# Designing an antibody Fv against a bacterial DUF433 domain-containing protein

Target sequence: MSRLERIVIDPEVVHGRPRVRGTRMRVTDVLSLLAAGAAESEILQNYPYLTADDIKACLEYAAAQADHAVLIAS

Starting Fv, each chain numbered sequentially: VH: QVQLVQSGAEVKKPGASVKVSCKASGYTFLRYFIQWVRQAPGQGLEWMGEILFELGSTEYTENFKDRVTMTRDTSTSTVYMELSSLRSEDTAVYYCAREDYYGRRTHLEPVWGQGTLVTVSS VL: DIQMTQSPSSLSASVGDRVTITCGASENVYNYLNWYQQKPGKAPKLLIYGASYLEDGVPSRFSGSGSGTDFTLTISSLQPEDFATYYCQNTYSSVFTFGQGTKVEIK

Folding the sequences together gives this model.
Amino acid sequence: MSRLERIVIDPEVVHGRPRVRGTRMRVTDVLSLLAAGAAESEILQNYPYLTADDIKACLEYAAAQADHAVLIAS
Amino acid sequence: QVQLVQSGAEVKKPGASVKVSCKASGYTFLRYFIQWVRQAPGQGLEWMGEILFELGSTEYTENFKDRVTMTRDTSTSTVYMELSSLRSEDTAVYYCAREDYYGRRTHLEPVWGQGTLVTVSS
Amino acid sequence: DIQMTQSPSSLSASVGDRVTITCGASENVYNYLNWYQQKPGKAPKLLIYGASYLEDGVPSRFSGSGSGTDFTLTISSLQPEDFATYYCQNTYSSVFTFGQGTKVEIK
């Protein structure tokens, strides 16, 4: 499964919050745990429905979003 | 046996707010999402939103996002749902639920609260 | 939000009948679909998760099938305790919408 296929966004919601496919966990929930200092192994232990690939997908999604230029007409 | 115990029935006037509690007995909520679902008399189920207990992070439906606030108290293993600007259409039974069924591997027994009747009348 | 449309809205059936209830999603939800049973005055009870997986303790006469946008709940031989309202729920999107319900009544 490609990294993008692990992340789901509701297509009917403008600025929908991306989520790990097959879970209720949002990308921002995973990132917030990492930012609070949780190790990957700790997250996987505490959230057993996540995999290491899911955490990686959240990071790669965030990196891709941060790398995209937003062209705003001024 | 794990239980979610909700606060008692409420009678409110239009324009007021209501805050319903949902307390887990015998475990921590850390990794769990607690969902809120309501059901008006004679009507179907309406998913309102959810809260991730560990972080306090929330997701609400468009219909409720401007009027609902979900919070939690980690010391008491309790979540709260507050609905403001009540209307007669908000008369319903409000359920909290813990469910981890996503079509994926980890499976916990679903647990629903007993429901809280909120009646909005003048 | 993904709309979930159940059919029929109600049906009458006899004990022993085979009952089929359908649920259509407005968008692809893959297999992220739950089925619930609800009796009056009670909280909903999960029957099927992931479109086809039977929840522990649920009788084998219940089965689920489908994927994508078209889903079916089947009760192979209706029992007296099966007269209830049944709901499908999308668990794919960020908003986990329910179908409007199908009431199964005694004929």

All structures and effects described here are computed predictions, not measurements.

## The heavy and light loops around the target's Arg24 and Asp29

Does binding get worse or better with serine in place of heavy Phe33 and tryptophan in place of heavy Leu52?

Prediction: much worse. In the starting design, our incumbent, Phe33 rests against target Arg24 and Met25, and Leu52 against target Met25 and Asp29. The variant cannot be placed reliably, but shrinking one side chain and enlarging the other may spoil this fit.

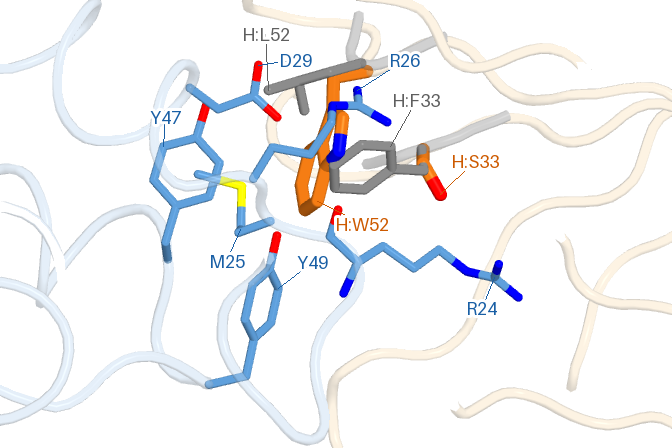
Heavy Ser33 and Trp52 overlaid on the earlier pose near target Arg24, Met25 and Asp29, with old side chains gray, new ones orange and target residues blue. Each close-up shows one of several predicted models, with close polar atoms joined by dashes; only those that persist from model to model count as bonds in the text.

Is a design with tyrosine in place of heavy Phe33 and glycine in place of heavy Arg105 affinity-enhancing, affinity-reducing or neutral?

Prediction: about neutral, so the incumbent stays. Tyrosine keeps the ring's packing and adds hydrogen bonds to the target's Asp29 and Arg26 backbone. Glycine gives up a salt bridge to target Asp54 and contacts with target Tyr49. Gains and losses may cancel.

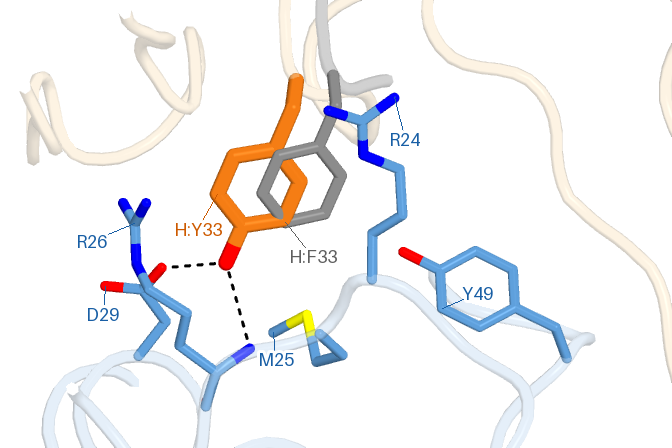
Tyrosine in place of heavy Phe33, beside target Arg24, Met25, Arg26 and Asp29.

Are serine in place of heavy Glu59 and phenylalanine in place of light Tyr92 harmful or helpful to the complex?

Prediction: very harmful. No dependable pose emerges. Glu59 forms salt bridges with target Arg17 and Arg26, whereas Tyr92 bonds to target Arg19 through its backbone, which phenylalanine retains. The lost charge is a plausible cause, though neither mutation is tested alone.

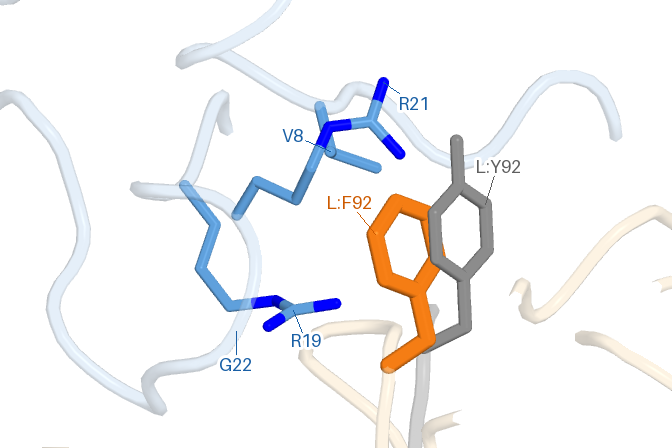
Phenylalanine in place of light Tyr92, overlaid on the earlier pose near target Arg19 and Arg21.

Which way does binding move with tyrosine in place of heavy Leu55 and arginine in place of light Ser94?

Prediction: steeply downward. Leu55 nestles against target Asp29, Ser32 and Leu33, while Ser94 grazes target Asp10 and Arg19. Both replacements are bulkier and may crowd the interface, but their placement is uncertain.

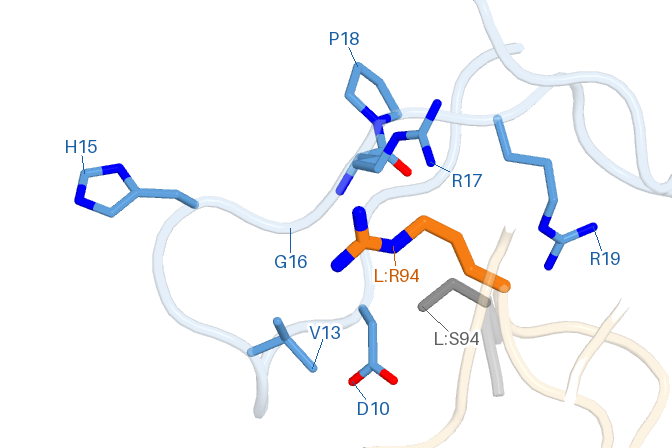
Arginine in place of light Ser94, overlaid on the earlier pose near target Asp10 and Arg19.

With asparagine in place of heavy Ser57 and phenylalanine in place of heavy Tyr102, does binding match, exceed or fall short of the incumbent's?

Prediction: it falls short. Ser57 hydrogen-bonds to target Asp29, and Tyr102 lies along target Gly22, Thr23 and Arg24. The longer asparagine might misalign that bond, though there is no trustworthy pose to check.

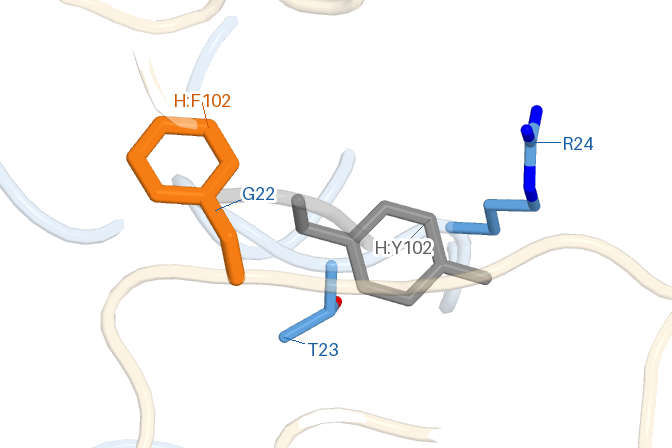
Phenylalanine in place of heavy Tyr102, overlaid on the earlier pose near target Gly22, Thr23 and Arg24.

Do tryptophan in place of heavy Ser57 and glycine in place of light Glu27 impair binding?

Prediction: yes, severely. Glycine removes a negative charge near target Glu12, which ought to ease repulsion, yet the complex has no convincing arrangement. Both designs replacing Ser57 lose ground, suggesting that a small hydrogen-bonding residue suits that spot.

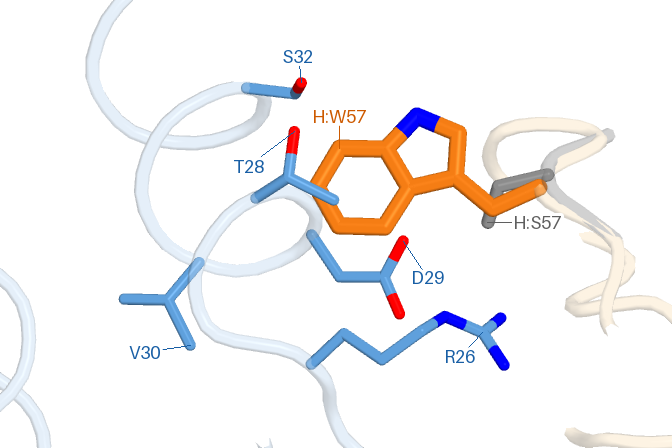
Tryptophan in place of heavy Ser57, overlaid on the earlier pose near target Arg26 and Asp29.

Is binding worse or better with methionine in place of heavy Leu52 and tryptophan in place of light Tyr92?

Prediction: worse, most likely. Flexible methionine may fit against target Met25 less snugly than branched leucine, or tryptophan may be too large near target Arg19. The modelled geometry is too doubtful to decide.

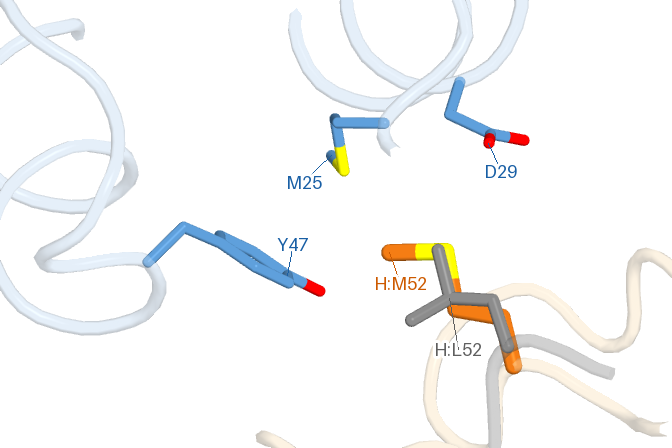
Methionine in place of heavy Leu52, near target Met25, Asp29 and Tyr47.

## Heavy CDR1 and CDR3 near the target's Tyr49

How would you classify the effect on affinity of histidine in place of heavy Arg31 and glutamine in place of heavy Tyr101?

Prediction: affinity-enhancing, and both mutations enter the incumbent. Arg31 spans target Asn46 through Tyr49; histidine touches just Asn46 and Tyr47 but adds a hydrogen bond to Asn46. Glutamine brushes target Tyr49, where Tyr101 has no lasting contact. The new bond may help, but the mutations share the credit.

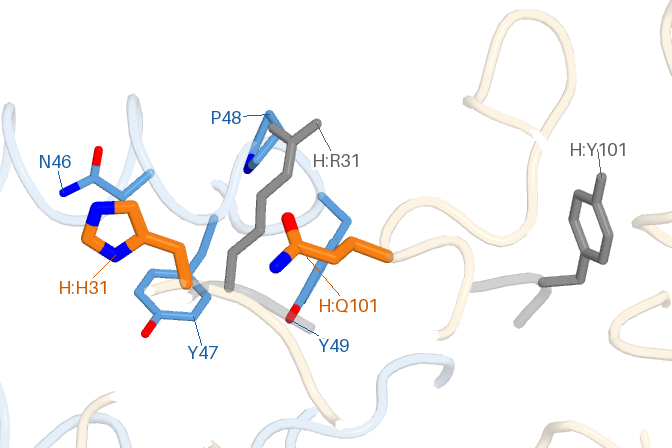
Heavy His31 and Gln101 replacing arginine and tyrosine, beside target Asn46 through Tyr49.

Do lysine in place of heavy Tyr102 and glycine in place of heavy Arg105 harm or help the complex?

Prediction: they help, and both carry forward. In the incumbent, these positions have already lost their steady contacts, and the replacements make none. However, heavy Gln101 and Arg104 gain hydrogen bonds to the backbones of target Gly22 and Arg21, respectively, although Arg104 also nears the like-charged target Arg6. Perhaps the loop settles differently.

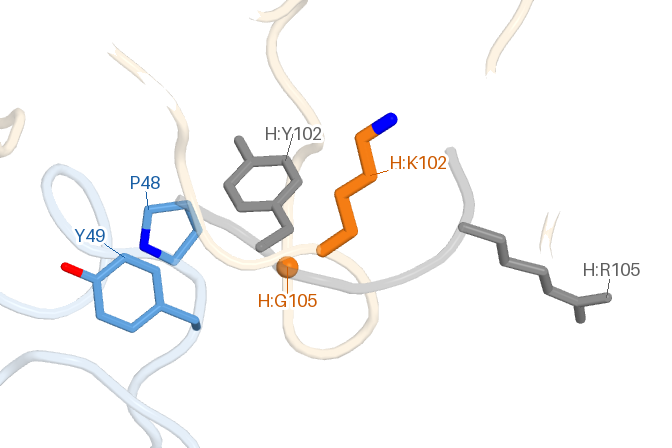
Heavy Lys102 and Gly105 with target Pro48 and Tyr49, the old binder overlaid on the new pose.

## Where both chains meet the target's Arg24

Which direction does binding take with leucine in place of heavy Phe33 and aspartate in place of light Phe96?

Prediction: downward. Both original rings press against target Arg24. Leucine keeps that contact but loses target Met25, and aspartate, despite its complementary charge, finds no steady partner. Reduced packing may explain the decline.

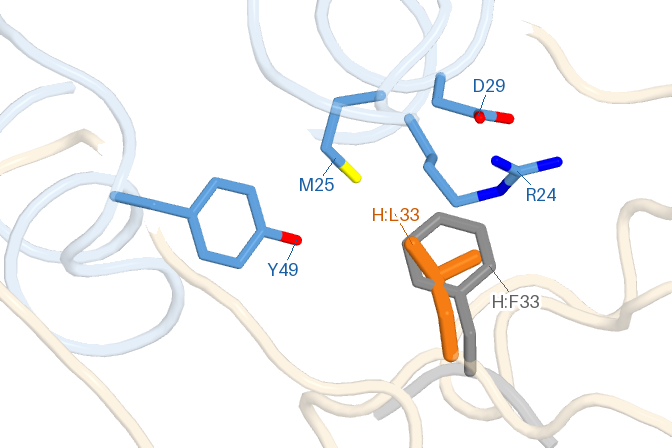
Leucine in place of heavy Phe33, near target Arg24 and Met25.

With isoleucine in place of heavy Glu99 and glutamate in place of heavy Thr106, does the design retain, exceed or fall short of the incumbent's binding?

Prediction: it roughly retains it, and neither mutation is kept. Glu99 only skims target Arg24, and Thr106 target Pro48. Their replacements make no stable contact, so little seems at stake.

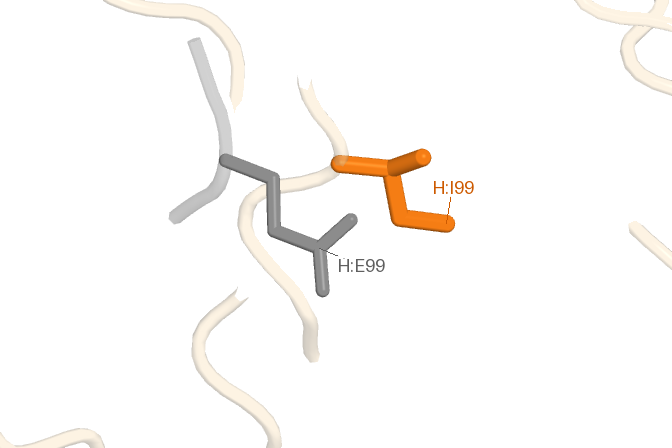
Isoleucine in place of heavy Glu99, with no target residue close enough to draw.

Is binding impaired by isoleucine in place of heavy His107 and leucine in place of light Phe96?

Prediction: no, it improves, giving a new incumbent. Neither residue at heavy 107 engages the target steadily. Leucine preserves the packing against target Arg24, while the backbones of light Ser93 and Ser94 gain hydrogen bonds to that arginine. A smaller hydrophobic residue may let the loop approach without sacrificing contact, as aspartate does, though Ile107 could contribute indirectly.

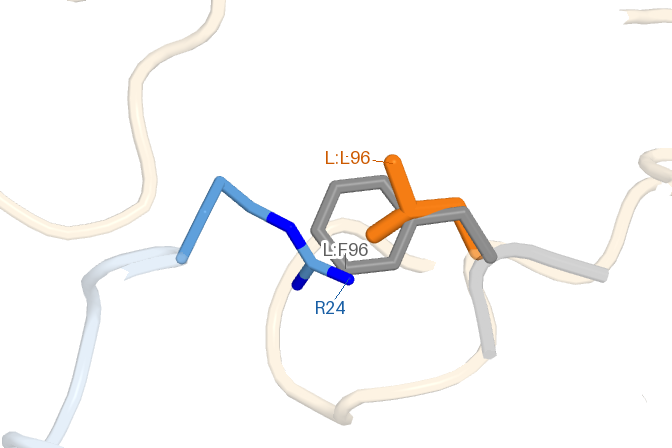
Leucine in place of light Phe96, beside target Arg24.

## The heavy loops along the target's Arg21 to Arg26

Does binding get worse or better with tyrosine in place of heavy Phe33 and aspartate in place of heavy Arg104?

Prediction: far worse. Tyrosine adds hydrogen bonds to the target's Asp29 and Arg24 backbone. Aspartate forfeits arginine's salt bridge to target Asp54 and its contacts with target Arg21 and Gly22. This pairing alone cannot assign blame.

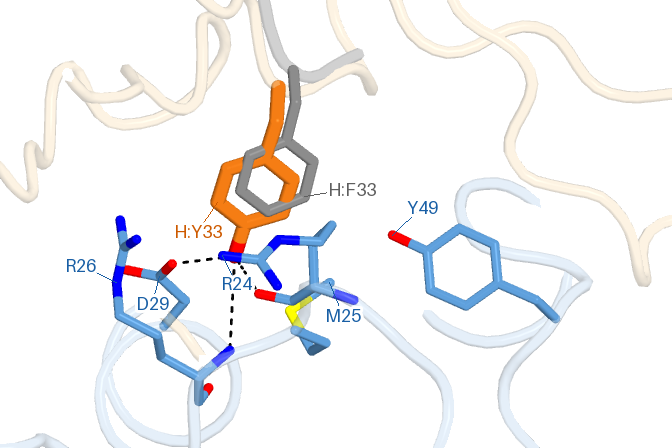
Tyrosine in place of heavy Phe33, near target Arg24, Met25 and Asp29.

Is aspartate in place of heavy Arg104, now with histidine in place of heavy Thr106, affinity-enhancing, affinity-reducing or neutral?

Prediction: roughly neutral, so the incumbent stands. Aspartate just reaches target Gly22, position 106 stays disengaged, and light Tyr30 gains a hydrogen bond to target Arg21. Arg104 thus appears replaceable here. Each mutation of the previous design is tolerated in another setting, and the contacts do not explain their joint cost.

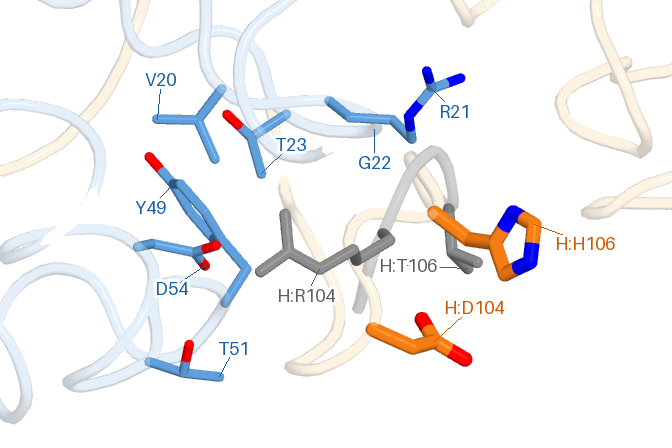
Heavy Asp104 and His106 replacing arginine and threonine, near target Arg21, Gly22, Tyr49 and Asp54.

Are tyrosine in place of heavy Thr58 and lysine in place of heavy Gly105 harmful or helpful?

Prediction: harmful. The backbone of Thr58 hydrogen-bonds to target Arg17 and Arg26, and that of Gly105 now pairs with the backbone of target Gly22. Tyrosine merely grazes Arg26, and lysine holds no contact. Larger side chains may shift the main chain out of bonding position.

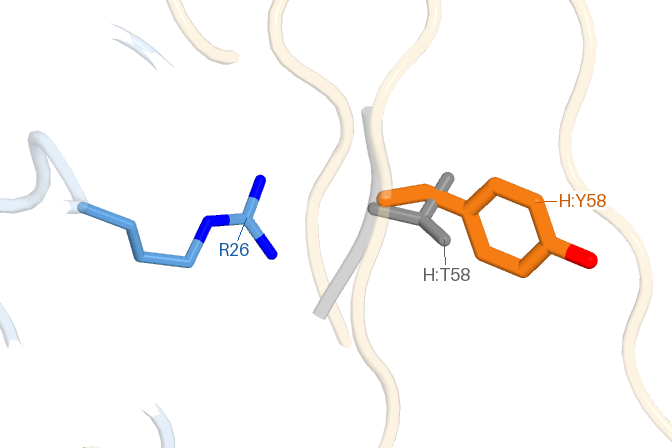
Tyrosine in place of heavy Thr58, beside target Arg26.

## The whole interface

The best design carries heavy His31, Gln101, Lys102, Gly105 and Ile107 with light Leu96, and is predicted to bind far better than the start, in a confidently modelled pose.

Final sequence: VH: QVQLVQSGAEVKKPGASVKVSCKASGYTFLHYFIQWVRQAPGQGLEWMGEILFELGSTEYTENFKDRVTMTRDTSTSTVYMELSSLRSEDTAVYYCAREDQKGRGTILEPVWGQGTLVTVSS VL: DIQMTQSPSSLSASVGDRVTITCGASENVYNYLNWYQQKPGKAPKLLIYGASYLEDGVPSRFSGSGSGTDFTLTISSLQPEDFATYYCQNTYSSVLTFGQGTKVEIK

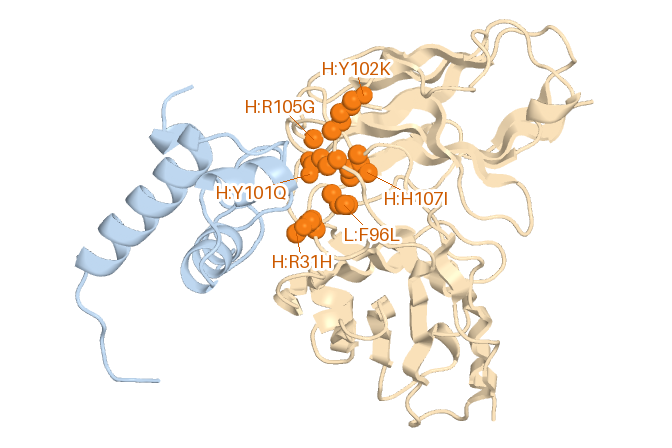
The final complex, with the target pale blue, the binder pale orange and the mutated side chains as orange spheres.

What does this target want? The predictions favor acidic residues facing its arginines: heavy Glu50 at target Arg24, and heavy Glu59 at target Arg17 and Arg26. They favor hydrophobic packing from heavy Phe33, Leu52 and Leu55 and light Leu96 across target Arg24, Met25, Asp29 and Leu33. Around this core, they favor hydrogen bonds from polar heavy His31 and Gln101, and from small residues at heavy 57, 58 and 105 and light 93 and 94, often through the backbone.

Because the mutations come in pairs, the warnings are tentative. The predictions argue against adding bulk at heavy 52, 55, 57, 58 or 105 or light 94, removing the ring at heavy 33 or the charge at heavy 59, and trading hydrophobic contact for charge at light 96.